Designing a minibinder against an XRE family regulator

The site posed a problem of mixed chemistry. Its helices and loops set acidic and basic side chains close together, with aromatic rings nearby, so a binder had to cover nonpolar surface while accommodating charges of both signs. The target was a putative XRE family transcriptional regulator from Streptomycetaceae, and the binder a helical protein of 94 residues.

Target sequence: MMSETTSEEQEQVSGPAFFGKEVRIWRMRAGMSQRELGERANYGQQYVAKVEAGERLASRSFAKVCDEVFGTPGTFVRLREWASLHGYPAWFLPYVQLERQATGISNFSATFIMGMLQTADYARAVFRAAHPREAVDKLDARVERRMRRREVMEKDSPPLEWCVLHEACLRTEVGGRDVMSAQMAHLLEEAESPHVALQVLPFGAGAPPTPGGFTLLRFDEGPGIVYADTAMAGQVIDTPEEVESTTARFDRLRADALDPQGSLAVIRRVMEEFAQ

Starting binder: MTRDEIQNGALIYIDIAFYAVVEQGLNPEEVEEHLIESTEELLEGASRDDVEAVRNVFLRSYRRAERNARNERLRAFARILRRVVEHLERRLAS

The predicted pose of the binder on its target:
Amino acid sequence: MMSETTSEEQEQVSGPAFFGKEVRIWRMRAGMSQRELGERANYGQQYVAKVEAGERLASRSFAKVCDEVFGTPGTFVRLREWASLHGYPAWFLPYVQLERQATGISNFSATFIMGMLQTADYARAVFRAAHPREAVDKLDARVERRMRRREVMEKDSPPLEWCVLHEACLRTEVGGRDVMSAQMAHLLEEAESPHVALQVLPFGAGAPPTPGGFTLLRFDEGPGIVYADTAMAGQVIDTPEEVESTTARFDRLRADALDPQGSLAVIRRVMEEFAQ
Amino acid sequence: MTRDEIQNGALIYIDIAFYAVVEQGLNPEEVEEHLIESTEELLEGASRDDVEAVRNVFLRSYRRAERNARNERLRAFARILRRVVEHLERRLAS
């Protein structure tokens, strides 16, 4: 049957099922029984069991208690609201929610420029290449969704964003010369922010410590999160070992990359080359 | 809740509304009602300055959505954001 998924859960689960699975995971990590969590929230054990099984959508007050008990920054309240709408793809919203809560974002861009730094025309070209026969209106939705990721940088207190761009992604002609020239100009504009640091890892630096790009999210409280960002999908990884390993890889990338001023000079040169 | 947490919550609710209307084609009027309700819960006990900070999040999202609305679902999403801005401005005026 479907890729050896367990008989209890499918990879693409309903919103209530996803919420319940997260409650179970966090409850077990806290060493709590269903009865103990229920008592804290003024609910019976069977209520908690039904919520965890996805058979019942949790109340807003239950979700609020979960955040309080688990020490999460409004995660369960937002997941509960998300679950009430039904039909959400489980994999998409967790990363976007985590990204919007991060206080620091460290990214290595290997093949494509980091999504938050993409222009609409660049993003469109990436999505069209991945979905060559997709209807225009669906492609438009993907582009708008990608552009909305930039909104986290427009908050009153935006995260500190540090992006190491492999020279390969700067020189891969996505969308044609005009699109690439505009994309380079956009990177230069973004670098004017005190919240954005851009560095270029040149071809001469040799093999990067990982074959693909990644994003490391940092938070004021709680462990960091690793996300392997692809054009279409990604996976959230929060094991301490992987977070520590990825942090070390990013530190290495920063050390091997050109300094910020030299990096902007490369980006400007590439911009001019595409404009010719 | 801090200013940052409230603004983050607003951005997430906007993401949910986008997915519901643009990607899933759900009824825009129902999504709007849910978005307003969720936003009011987020703002329970919030200061006037924090309400304004959330209004600014919705306003910036609206301006982006309106500028980029290339089809009817994207226009419906932009209209929802506009109505939330109007709702919050009425709250700030009272």

All structures and changes in binding described here were computed, and none was checked by experiment. Each design was made by swapping binder residues in the running best and was compared with it.

The first design combined D15E and I16A in the binder's first helix. D15 had formed salt bridges with target R100 and R148, and I16 had packed on target W82, L85 and Y88. The pair seemed to hurt predicted binding and was dropped. No reliable bound arrangement emerged. The longer acid may have misplaced its charge, or alanine may have left a gap, but the effects could not be separated.

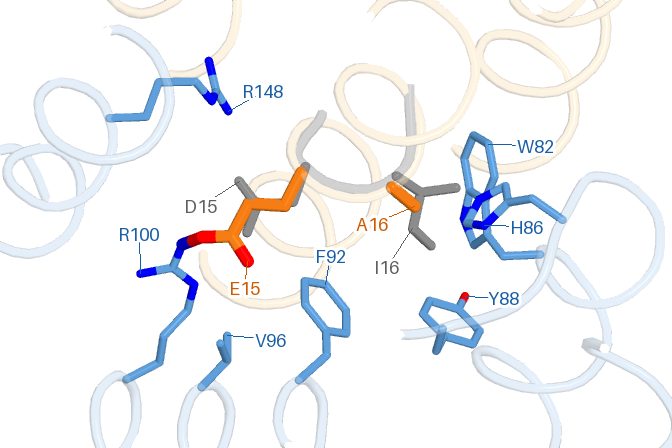
D15E and I16A with target W82, Y88, R100 and R148; old side chains are gray, new ones orange and target residues blue. Only one of the repeated predictions is pictured each time, with dashes for its possible hydrogen bonds; the text follows the consensus of the predictions, so the two can differ.

Next came I14L, where the isoleucine had rested on target R148. The predicted outcome was essentially no change, and isoleucine stayed. Leucine only grazed target R148 and E151, suggesting that the exact branching here mattered little.

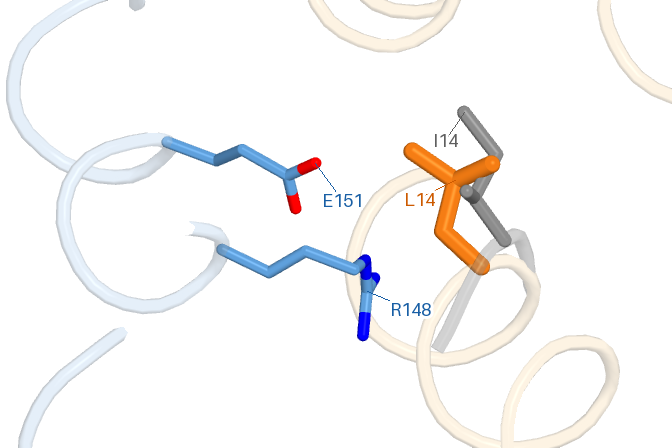
I14L with target R148 and E151.

E23G removed a glutamate that had paired with target R145. Computed binding went down, and the swap was discarded. The model could not place the binder with confidence. Glycine gave up the salt bridge and tends to loosen a helix, either of which could have been responsible.

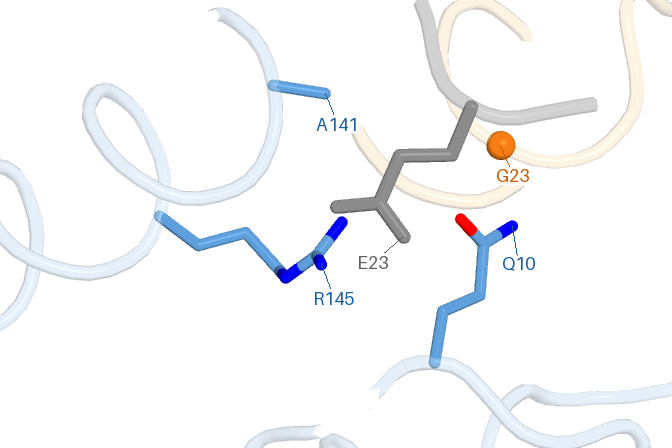
E23G with target A141 and R145.

R64K and L74H were then made together. In the third helix, R64 had lain along target M147, R148 and E151 and formed salt bridges with E151 and E154. In the fourth, L74 had packed on target E144. This binder was predicted to bind less readily and was set aside. With no dependable model of the complex, neither swap could be singled out, although lysine cannot reproduce arginine's broad hydrogen-bonding group.

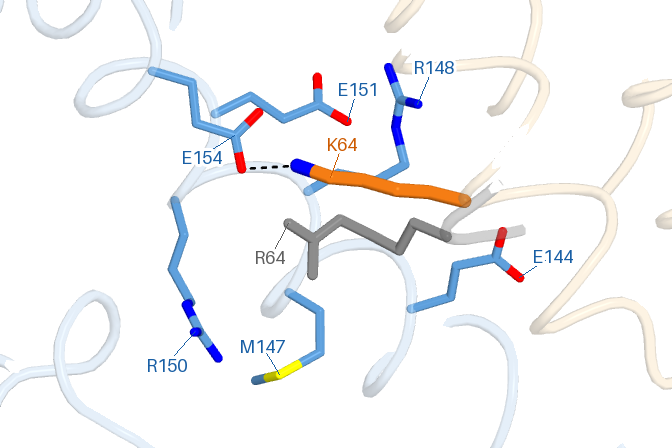
R64K with target M147, R148, E151 and E154.

N68L replaced a third-helix asparagine that had donated a hydrogen bond to target E144. When it was introduced, predicted binding improved, and the design became the running best. Leucine packed on both E144 and M147 of the target. Covering the methionine and the glutamate's carbon stem was probably worth more than an exposed hydrogen bond, and leucine also suits a helix better.

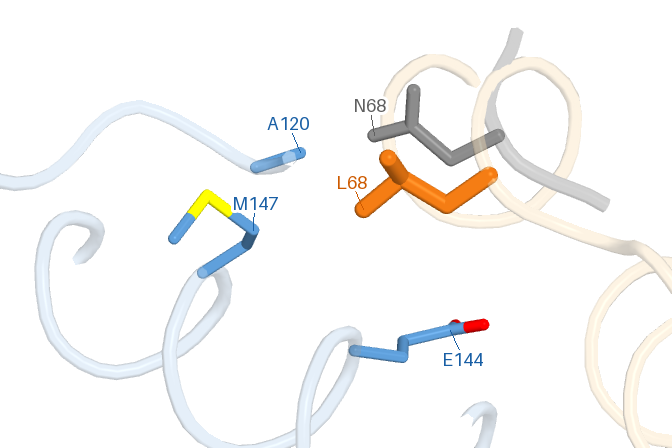
N68L with target E144 and M147.

R64L changed, on its own, the arginine that bridged target E151 and E154 and leaned on M147 and R148. It appeared to hurt computed binding badly, so arginine was kept. No convincing complex formed. Leucine could offer packing but no charge, which suggested that pairing with the glutamates mattered, despite the like charge of target R150 nearby.

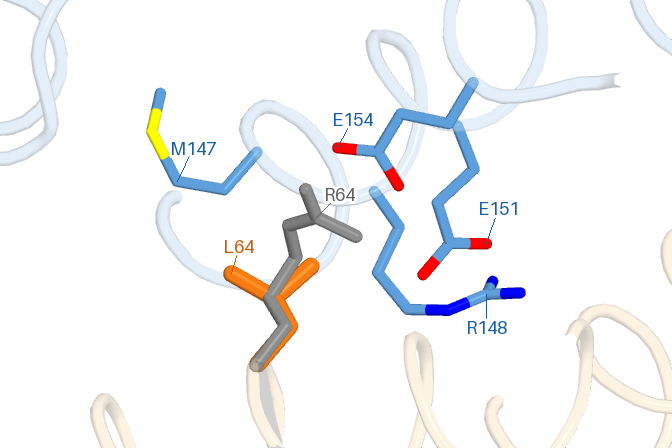
R64L, laid onto the earlier design's pose, with target M147, R148, E151 and E154.

Another swap was Q7K, at a first-helix glutamine that had packed on target D156 and hydrogen-bonded to its backbone. The result was a steep predicted decline, and the swap was dropped. The binder's position became uncertain. A lysine beside an aspartate looks attractive, but it may have lost the amide's fit to the backbone while bringing positive charge near target K155.

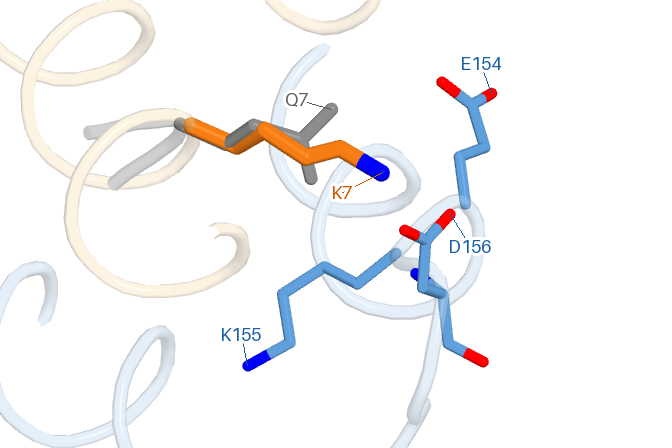
Q7K with target E154, K155 and D156.

R70F altered a loop arginine that had packed on target D140 and R124, close to the latter's positive charge. Predicted binding was sharply down, and R70 remained. There was no trustworthy structure to inspect. Any relief of repulsion was apparently outweighed, perhaps because a rigid, nonpolar ring suited this charged patch poorly.

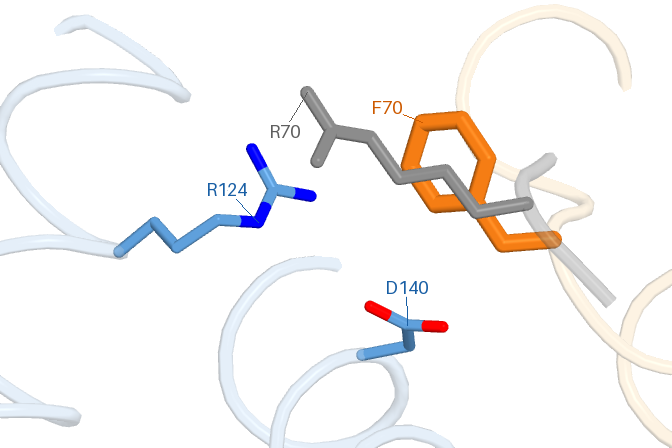
R70F with target R124 and D140.

F18R replaced a first-helix ring that had sat on target A141, E144 and R145. The binder was now expected to bind far less readily, and the swap was rejected. It found no well-defined place on the target. The ring had probably covered the alanine and the stems of its charged neighbors, whereas arginine would have crowded a positive charge against target R145 and R148.

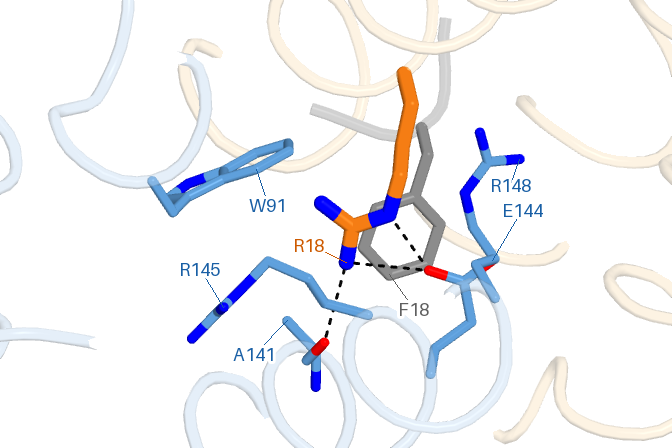
F18R with target A141, E144, R145 and R148.

L74I reshaped the leucine that now packed on target D140 and E144. With this swap, modelled binding declined, and the running best stood. Isoleucine touched the same residues, and binder N71 gained a hydrogen bond to target D140, so the contacts did not explain the loss. Branching close to the backbone may have suited the helix less well.

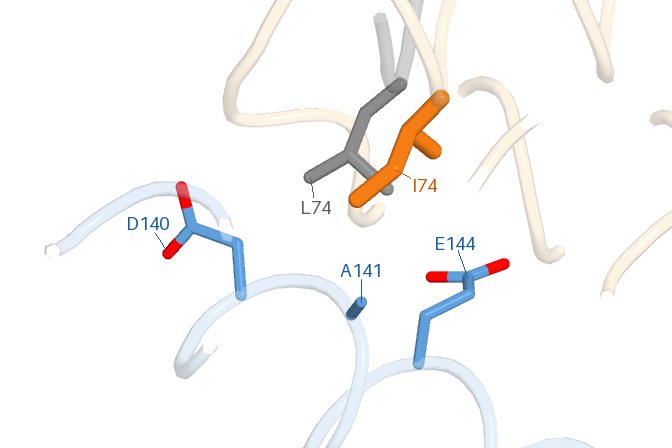
L74I with target D140, A141 and E144.

L26K and V57I came as a pair. L26, in a loop, had packed on target H86, while V57, in the third helix, had made no lasting contact. Together they seemed to help predicted binding, and both were carried forward. K26 still packed on H86, and I57 reached target K155, as did binder Q7. Extra packing around that lysine was a plausible reason, but neither swap was tested alone.

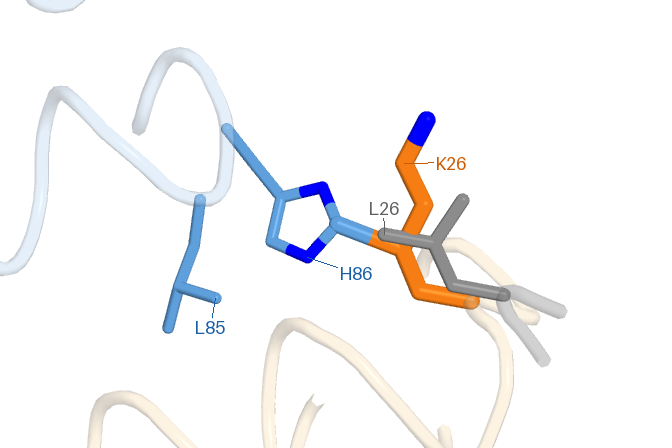
L26K with target L85 and H86.

L74Q put an amide in place of the leucine lying against target D140 and E144. The computed outcome was an improvement, giving a new running best. Glutamine hydrogen-bonded to the D140 backbone and to E144, although binder D15 lost its salt bridge to target R148. A flexible hydrogen-bond donor probably matched this acidic spot better than leucine or isoleucine. The earlier histidine, paired with R64K, had not been a clean test of polarity.

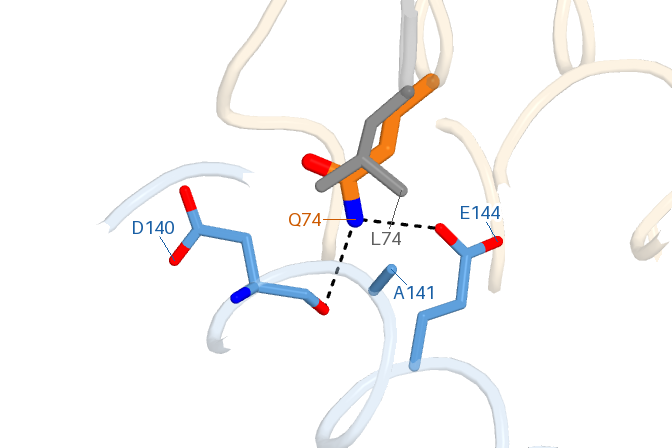
L74Q with target D140, A141 and E144.

D4N was then combined with I16F. D4 had formed a salt bridge with target K155, and I16 had packed on target W82. Predicted binding was flat, and neither swap was kept. N4 hydrogen-bonded to K155, and F16 touched target F92 as well as W82, while binder Y19 lost contact with target G87. The larger ring seemed to fit, though gains and losses may have cancelled.

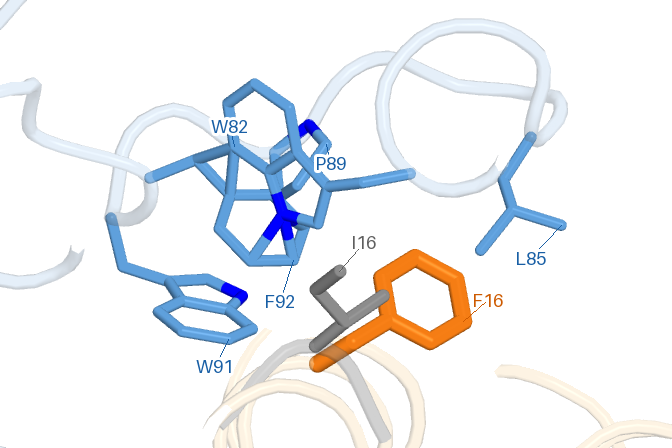
I16F with target W82, L85 and F92.

H34L changed a second-helix histidine that had leaned on target W82. The binder was predicted to bind about as before, so histidine stayed. Leucine packed on target L85 instead, apparently trading one contact for another of similar value.

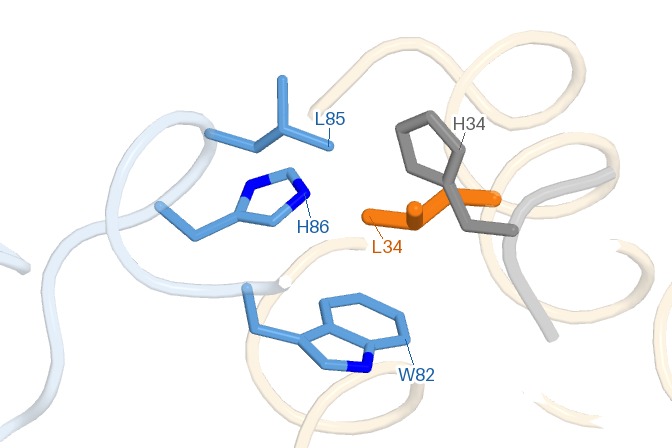
H34L with target W82, L85 and H86.

D4N was also paired with I14M, replacing the aspartate that bridged to target K155 and an isoleucine that by now only brushed target R148. Computed binding held steady, and the running best was unchanged. N4 again hydrogen-bonded to K155, and methionine made no more of R148 than isoleucine had. Both designs containing D4N suggested that a neutral partner could serve here, though it was never tried alone.

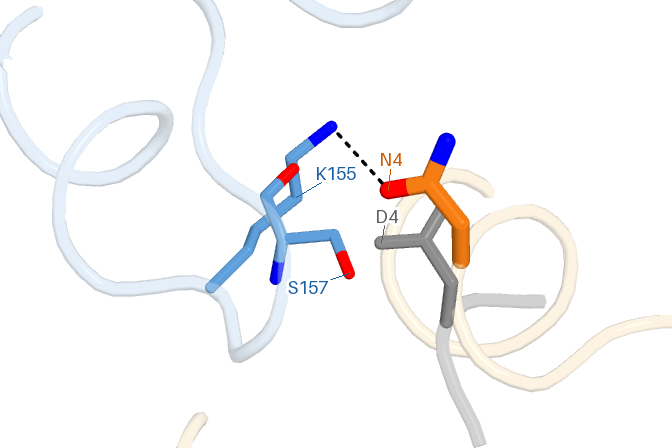
D4N with target K155 and S157.

S38T added a methyl group to a second-helix serine that had just skimmed target W82. It looked neutral for predicted binding and was not adopted. Threonine made no persistent contact with the target, consistent with a position at the margin of the interface.

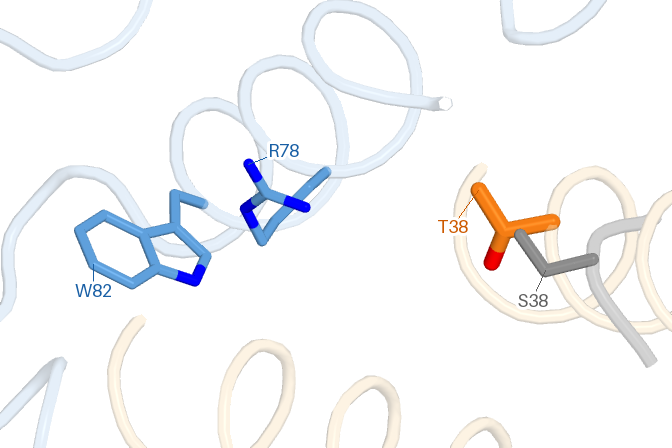
S38T with target R78 and W82.

The best design overall carried L26K, V57I, N68L and L74Q. It was predicted to bind far better than the starting binder, and its interface was modelled with confidence.

Final binder: MTRDEIQNGALIYIDIAFYAVVEQGKNPEEVEEHLIESTEELLEGASRDDVEAVRNIFLRSYRRAERLARNERQRAFARILRRVVEHLERRLAS

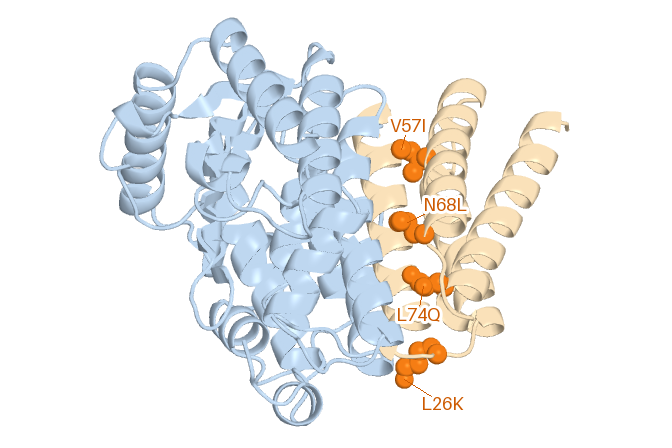
The final complex, with the target pale blue, the binder pale orange and side chains that differ from the start shown as orange spheres.

The predictions favored a binder that followed the target from D140 to D156 with a different chemistry for each stretch. Target D140 and E144 were best met by a hydrogen-bonding glutamine at binder position 74, with arginine retained at 70. The nonpolar surface of target A141, M147 and the neighboring side-chain stems suited phenylalanine at 18 and leucine at 68. Target R145 was served by glutamate at 23, E151 and E154 by arginine at 64, and the D156 backbone by glutamine at 7.

With less certainty, because the swaps came in pairs, the models favored keeping aspartate at binder position 15 against target R100 and a sizeable hydrophobic residue at 16 against W82, along with lysine at 26 and isoleucine at 57. Binder positions 4, 14, 34 and 38 tolerated the modest changes tried. The predictions argued against positive charge at 7 or 18, leucine at 64, phenylalanine at 70, glycine at 23 and isoleucine at 74.